The surface we are looking at belongs to the L-amino acid N-acetyltransferase AaaT. The binder covers a patch of strands and helices, where small hydrophobic side chains mix with serines and charged residues, and reaches arginines in the neighbouring loops.

Here is the target: MKEETLPGEAALDDRITLRALESSDMDAFADIMSLPGVRRGTLSVGYRRPGELKAWYERRLKSGVSVCATIGGRVVGHAGLEVQRHSRAHCAYLGLAVHDAYHGRGVGSALLQGLIDSADASLGLRRIELTVFCDNAPAIALYRKFGFVEEGRSRGFALRDGILADVLHMARLVDAPRLQTI

And here is our starting minibinder, 74 residues long, which meets it with two helices: SKKTKEEIAREYYSLRAQMVDLEDQLDEAEASGASKAKIKEIKRQLQALLPKLEEAFADIFAEINANEDKKEYQ

The two are predicted to dock like this:
């Protein structure tokens, strides 16, 4: 009996690799952003035509950064920071999306860790902020794990499937003053 | 040549600072009604920075991944 076992093949198939998002990734990015779970779970995200995606990518280079996560060479997630301007230039807004079929495999954690490491070590940001639907318990738990703190709730902030939905505003600060307990 | 993590990060940071400065100049030029020629030149400079920013950010993640790969899986 001959059994061929490739050491690490299953680990390589499951291995999450981070890299900068590239212009050649725009089709994969658009596919992820069109998925039902991603569309339901994210704000201000919609399908874009191919020409608009190239323009979006160029604007993102000017205003921030984007990373993708790959498994077996497939793009399975995206996270980005949009750096704010003027008196808010120390801030960036975070967006994160994971391919519907790849939830529960650590993709969101990997993306968020890579972006936070970039922000803390290389980008000079002091505040990262986001909005998340109040009923998105997995995402909220993920953000709390990475030090994001709720700063407020907006009622009826977005329409989702024709129904008003509330969002949490969360932020992570570096070297921020400690919040006082009332 | 071999760049340190600090040199890679500083290179990106410098290019990004240039981009922000040019965007501020563009905003000021548009708000003050500067000539079309001046606005076009600022936009040309912004466009010229894009491939440099792209390469520099890719270098940041190439360095992050290389350090991860140096660690042995346990």
């Amino acid at each position: 009996m001959k059994e061929e076992t490739l050491p690490g093949e299953a680990a390589l198939d499951d291995r999450i690799t981070l890299r900068a998002l590239e212009s050649s990734d725009m089709d994969a990015f658009a596919d992820i952003m069109s998925l039902p779970g991603v569309r339901r779970g994210t704000l201000s995200v919609g399908y874009r035509r191919p020409g608009e995606l190239k323009a979006w990518y160029e604007r993102r280079l000017k205003s921030g950064v984007s990373v993708c996560a790959t498994i077996g060479g497939r793009v399975v997630g995206h996270a980005g920071l949009e750096v704010q301007r003027h008196s808010r230039a120390h801030c960036a807004y975070l967006g994160l999306a994971v391919h519907d079929a790849y939830h529960g495999r650590g993709v969101g954690s990997a993306l968020l860790q890579g972006l936070i490491d970039s922000a803390d070590a290389s980008l000079g940001l002091r505040r990262i902020e986001l909005t998340v639907f109040c009923d998105n318990a997995p995402a909220i738990a993920l953000y709390r794990k990475f030090g994001f703190v709720e700063e407020g709730r907006s009622r009826g902030f977005a329409l989702r499937d024709g129904i008003l939905a509330d969002v949490l505003h969360m932020a992570r600060l570096v070297d921020a003053p400690r919040l006082q307990t009332i | 040549s071999k760049k340190t993590k600090e040199e890679i990060a500083r290179e990106y940071y410098s290019l990004r600072a240039q981009m922000v400065d040019l965007e501020d100049q563009l905003d000021e030029a548009e708000a003050s009604g500067a000539s079309k020629a001046k606005i076009k030149e600022i936009k040309r400079q912004l466009q010229a920075l894009l491939p440099k920013l792209e390469e520099a950010f890719a270098d940041i993640f190439a360095e992050i991944n290389a350090n991860e790969d140096k660690k042995e899986y346990q």

Every structure and outcome you will hear about is a model's prediction, plausible but never checked by measurement. We compare each mutant with the template, meaning the best design so far.

## Mutant 1: E68R

We begin with E to R at position 68, in the binder's second helix, where the glutamate has no lasting contact. Predicted affinity for the target: about the same, so we keep the template. The arginine forms a salt bridge with target D117, while binder Y13 loses touch with target L123. Gains and losses may cancel.

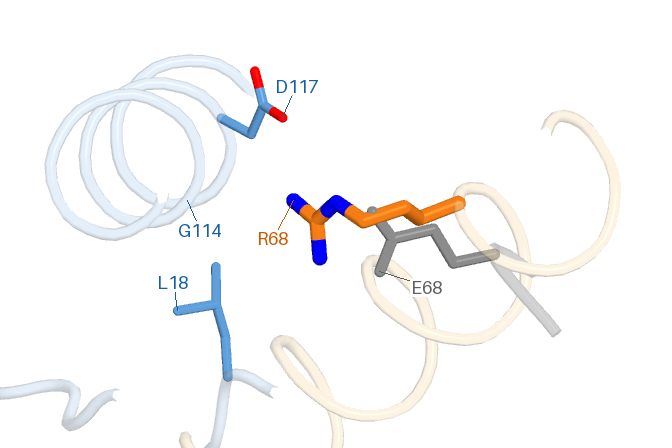
E68R beside target L18, G114 and D117, with the old side chain gray, the new one orange and target residues blue. Dashes in these pictures mark polar contacts in a single prediction; a bond that most other predictions lack is treated as absent in the text.

## Mutant 2: R16F

In the first helix, binder R16 hydrogen-bonds to the backbone of target K62 and S63 and leans against S63 and V83. After we swap R to F at position 16, computed affinity is lower. The model cannot place this mutant reliably, perhaps because phenylalanine cannot donate those hydrogen bonds.

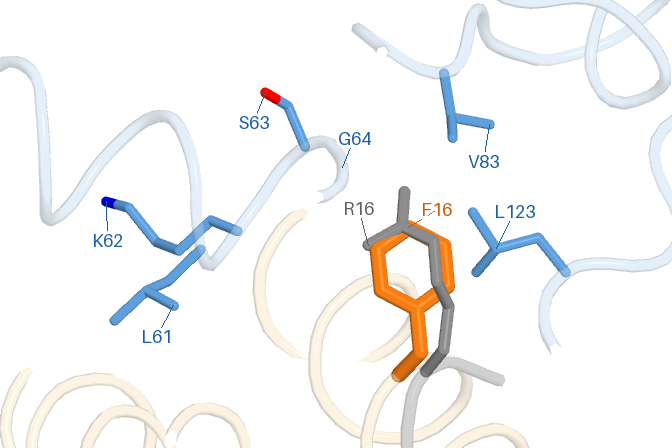
R16F with target K62, S63 and V83.

## Mutant 3: D69E

Binder D69 pairs with the charge of target R15. Once D to E at position 69 is introduced, the modelled interaction persists essentially unaltered, and we keep D. The glutamate finds no steady partner, which suggests this salt bridge contributes little.

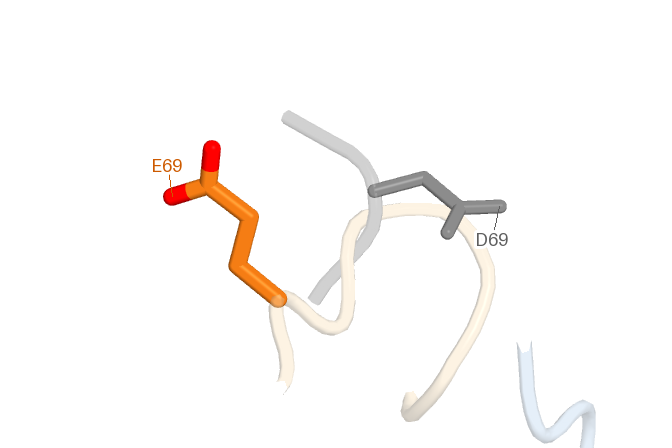
D69E, with the old binder laid onto the new pose and no target residue close enough to draw.

## Mutant 4: L53Q

Now L to Q at position 53, in the second helix, where leucine only grazes target L61. This mutant should bind less avidly than the template. Its placement is uncertain, and so faint a contact hardly explains the loss. The leucine may support the binder's own fold.

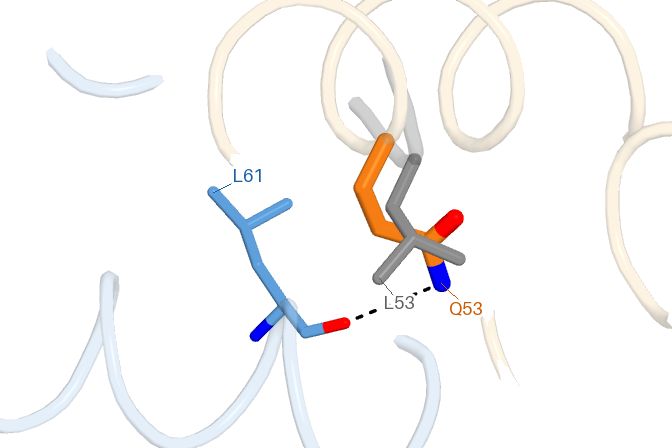
L53Q beside target L61.

## Mutant 5: Y12F

Next is Y to F at position 12, whose ring rests on target V65 and L123. Predicted affinity: roughly maintained, with no change of template. Phenylalanine keeps both contacts and adds target S122, so the hydroxyl appears dispensable.

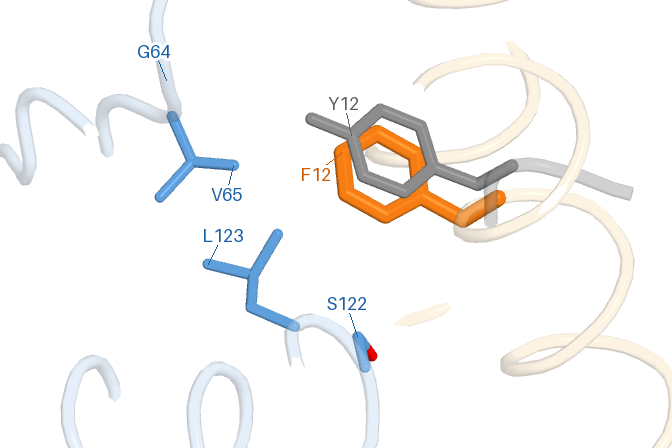
Y12F with target V65, S122 and L123.

## Mutant 6: R16W

We return to the arginine that holds the backbone of target K62 and S63. After R to W at position 16, expected affinity is far lower. No dependable pose emerges. A bulky, rigid indole probably cannot mimic arginine's flexible reach.

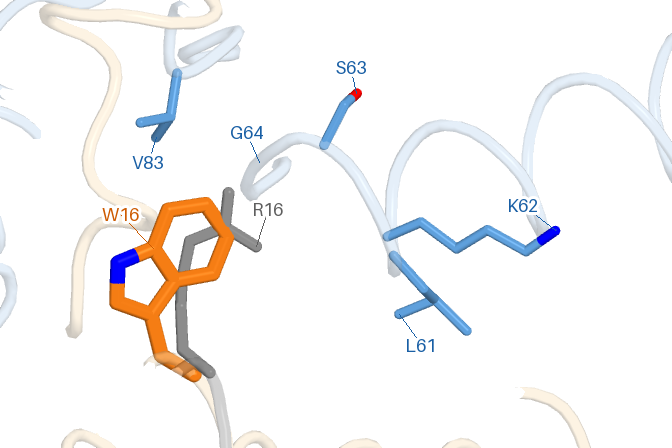
R16W laid onto the earlier design's pose, near target K62, S63 and V83.

## Mutant 7: E54W

Binder E54 hydrogen-bonds to target Y57 and lies against both that ring and target L61. Once E to W at position 54 is introduced, the predicted interaction weakens. The pose is unresolved, but crowding and the loss of a hydrogen-bond acceptor are plausible causes.

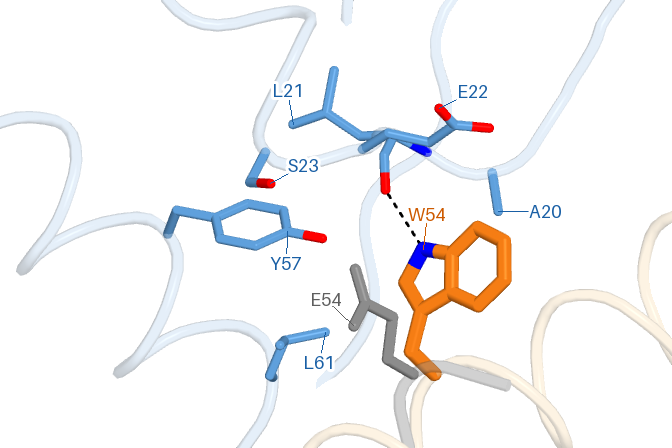
E54W with target A20, Y57 and L61.

## Mutant 8: F57I

One turn along, we swap F to I at position 57, where the ring covers target A20, V65 and V67. This mutant should bind more avidly, and it becomes the template. Isoleucine touches only V65, while binder F61 gains target A20, V65 and L115 and leaves L18. The smaller side chain may let its neighbour settle better, outweighing a lost salt bridge between binder D27 and target R85.

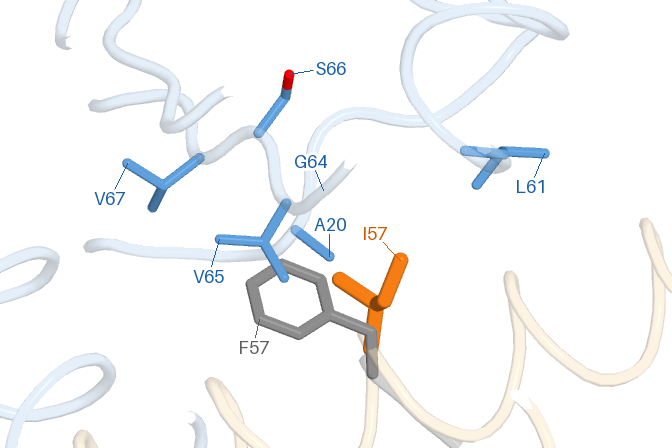
F57I with target A20, V65 and V67.

## Mutant 9: I60F

Now I to F at position 60, which sits against target S122. Computed affinity: worsened. The ring meets target S118 instead, and binder F61 loses both S118 and L115. The two aromatics seem to compete for space.

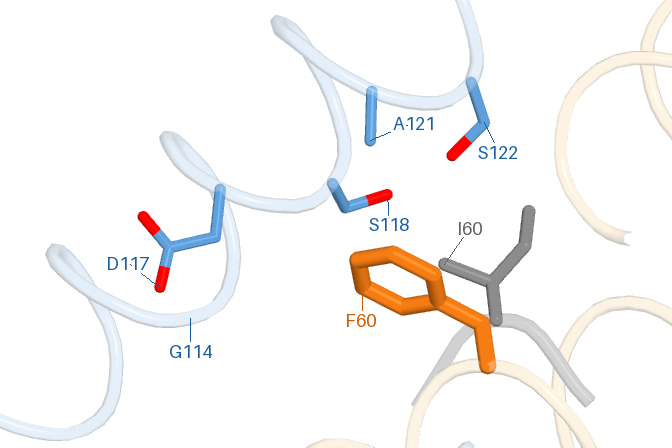
I60F with target S118, A121 and S122.

## Mutant 10: R10G

Binder R10, in the first helix, has no regular partner on the target. After R to G at position 10, predicted affinity is about the same, and the template stands. Glycine has no partner either, so the position probably lies outside the working interface.

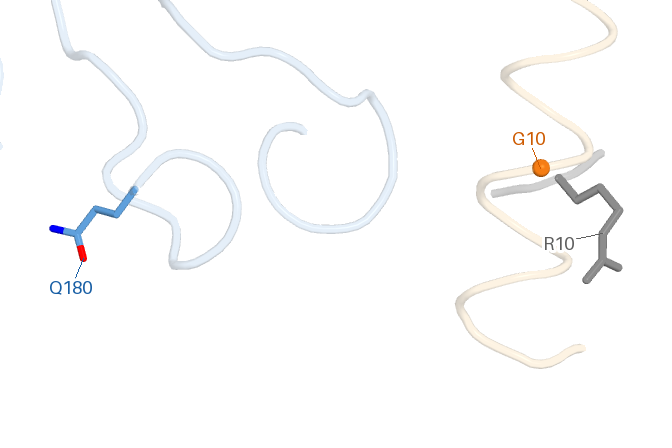
R10G with target Q180.

## Mutant 11: N65Q

Binder N65 hydrogen-bonds to the backbone of target L18, in a strand. Once N to Q at position 65 is introduced, the modelled interaction strengthens, and we carry this swap forward. Glutamine keeps the bond and also lies against target T17, probably thanks to its extra methylene. Elsewhere, binder I60 gains target S118, binder F61 loses target L115, and binder E68 comes close to target D117.

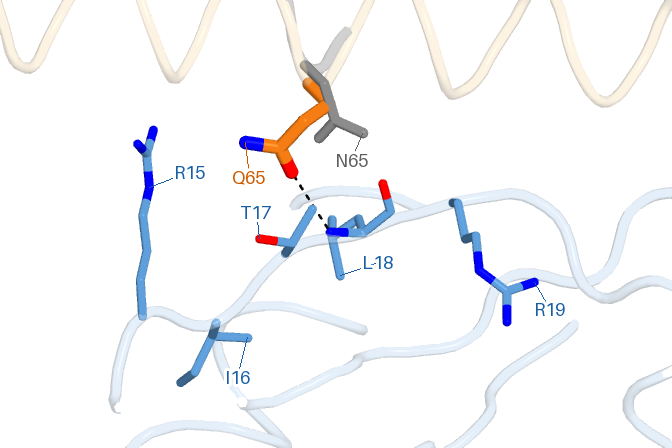
N65Q with target T17, L18 and R19.

## Mutant 12: R16V

Take R to V at position 16, where arginine now bonds to the backbone of target K62 and touches S63 and V83. This mutant should bind far less avidly than the template. The model finds no convincing arrangement. Short, nonpolar valine presumably supplies neither the reach nor the hydrogen bond.

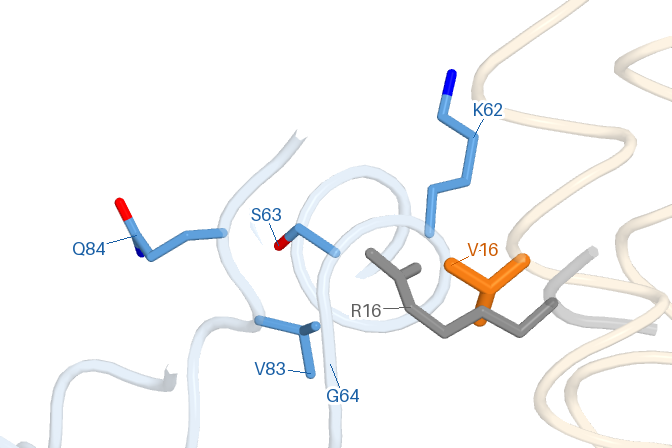
R16V with target K62, S63 and V83.

## Mutant 13: I57V

Next comes I to V at position 57, against target V65. Expected affinity: about level, so isoleucine stays. Valine keeps that contact, suggesting that either branched side chain suffices.

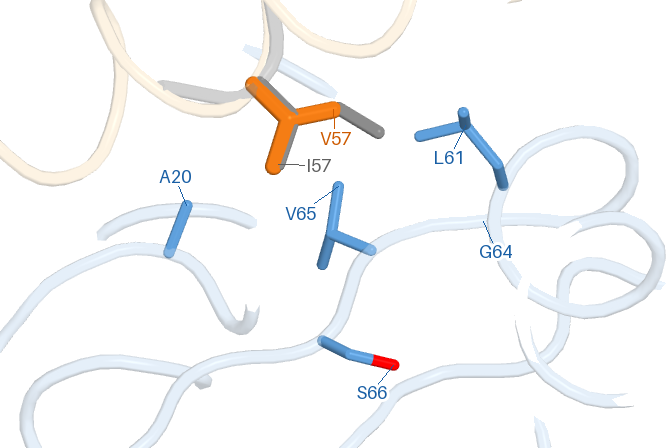
I57V with target A20 and V65.

## Mutant 14: D24E

Binder D24, in the first helix, forms a salt bridge with target R85. After D to E at position 24, computed affinity is much the same, and we keep D. Glutamate merely brushes target R85 and H86, so this bridge seems expendable.

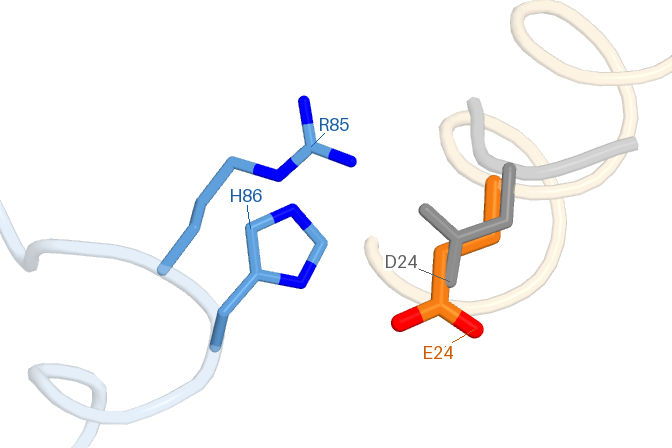
D24E with target R85 and H86.

## Mutant 15: E68R

In the present template, binder E68 lies near another negative charge, target D117. Once E to R at position 68 is introduced here, the predicted interaction strengthens, giving us a new template. Arginine hydrogen-bonds to the backbone of target I16 and rests on L18. Why was this swap neutral before? The intervening swaps may have shifted the helix, leaving a repulsion to relieve and a backbone within reach.

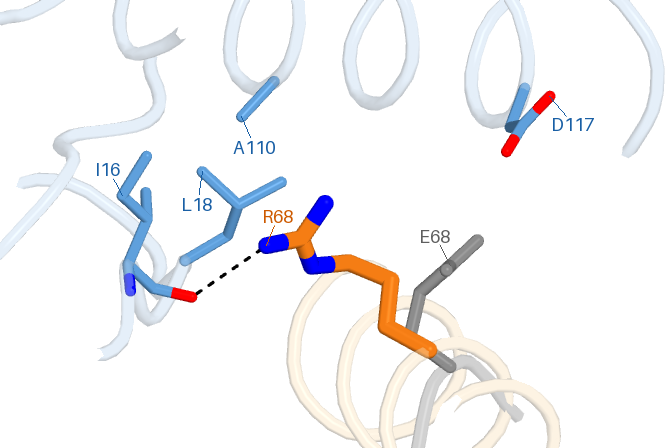
E68R with target I16, L18 and D117.

## Mutant 16: Y13Q

Now Y to Q at position 13, where tyrosine just skims target S122. This mutant should bind about as the template does, and we leave it aside. Glutamine hydrogen-bonds to the S122 backbone, but binder D27 loses its bridge to target R85, which had re-formed. The two effects may offset each other.

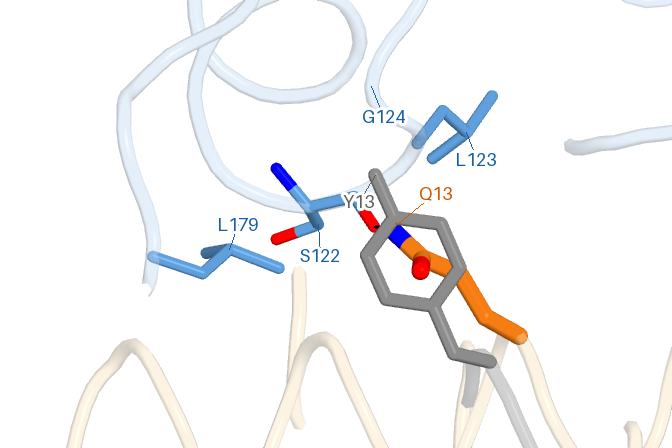
Y13Q with target S122 and L123.

## Mutant 17: E23Q

Binder E23 also makes a salt bridge with target R85, and we swap E to Q at position 23. Predicted affinity: essentially maintained, and the template holds. Glutamine makes only glancing contact with target K62 and R85. Neighbouring acids on the binder may cover for the missing charge.

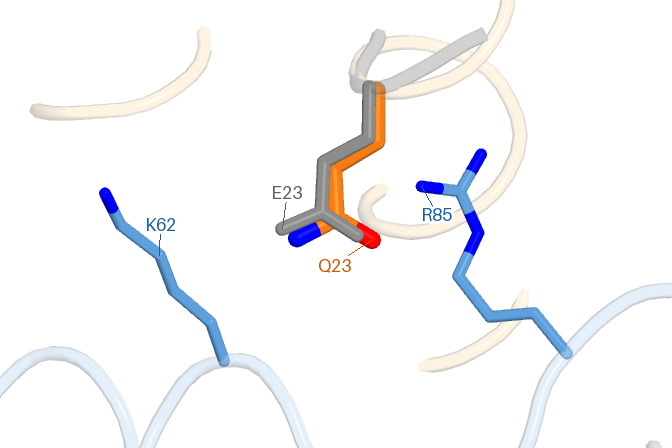
E23Q with target K62 and R85.

## What this target wants

Our best design carries F57I, N65Q and E68R. It is predicted to bind far better than the start, with a confidently modelled interface.

Here is its sequence: SKKTKEEIAREYYSLRAQMVDLEDQLDEAEASGASKAKIKEIKRQLQALLPKLEEAIADIFAEIQANRDKKEYQ

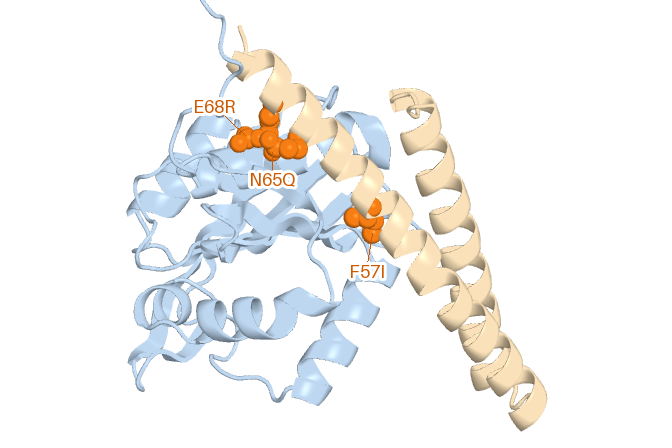
The whole final complex, target pale blue and binder pale orange, with the side chains changed by F57I, N65Q and E68R as orange spheres.

So what do the predictions favor? In the binder's first helix, they favor arginine at 16, reaching the backbone of target K62, and accept either Y or F at 12, over target V65 and L123. Acids at binder positions 23, 24 and 27 face target R85, though no single bridge looks essential.

In the second helix, they favor leucine at 53 and glutamate at 54, the latter bonded to target Y57. Branched hydrophobic residues at binder positions 57 and 60 appear to leave room for binder F61 to lie across the target's strands. Farther along, long hydrogen-bonding side chains, glutamine at 65 and arginine at 68, reach the backbone of target L18 and I16, with the arginine helping only in the later template.

They argue against aromatics or valine at binder position 16, glutamine at 53, bulky rings at 54, 57 or 60, and a negative charge beside target D117.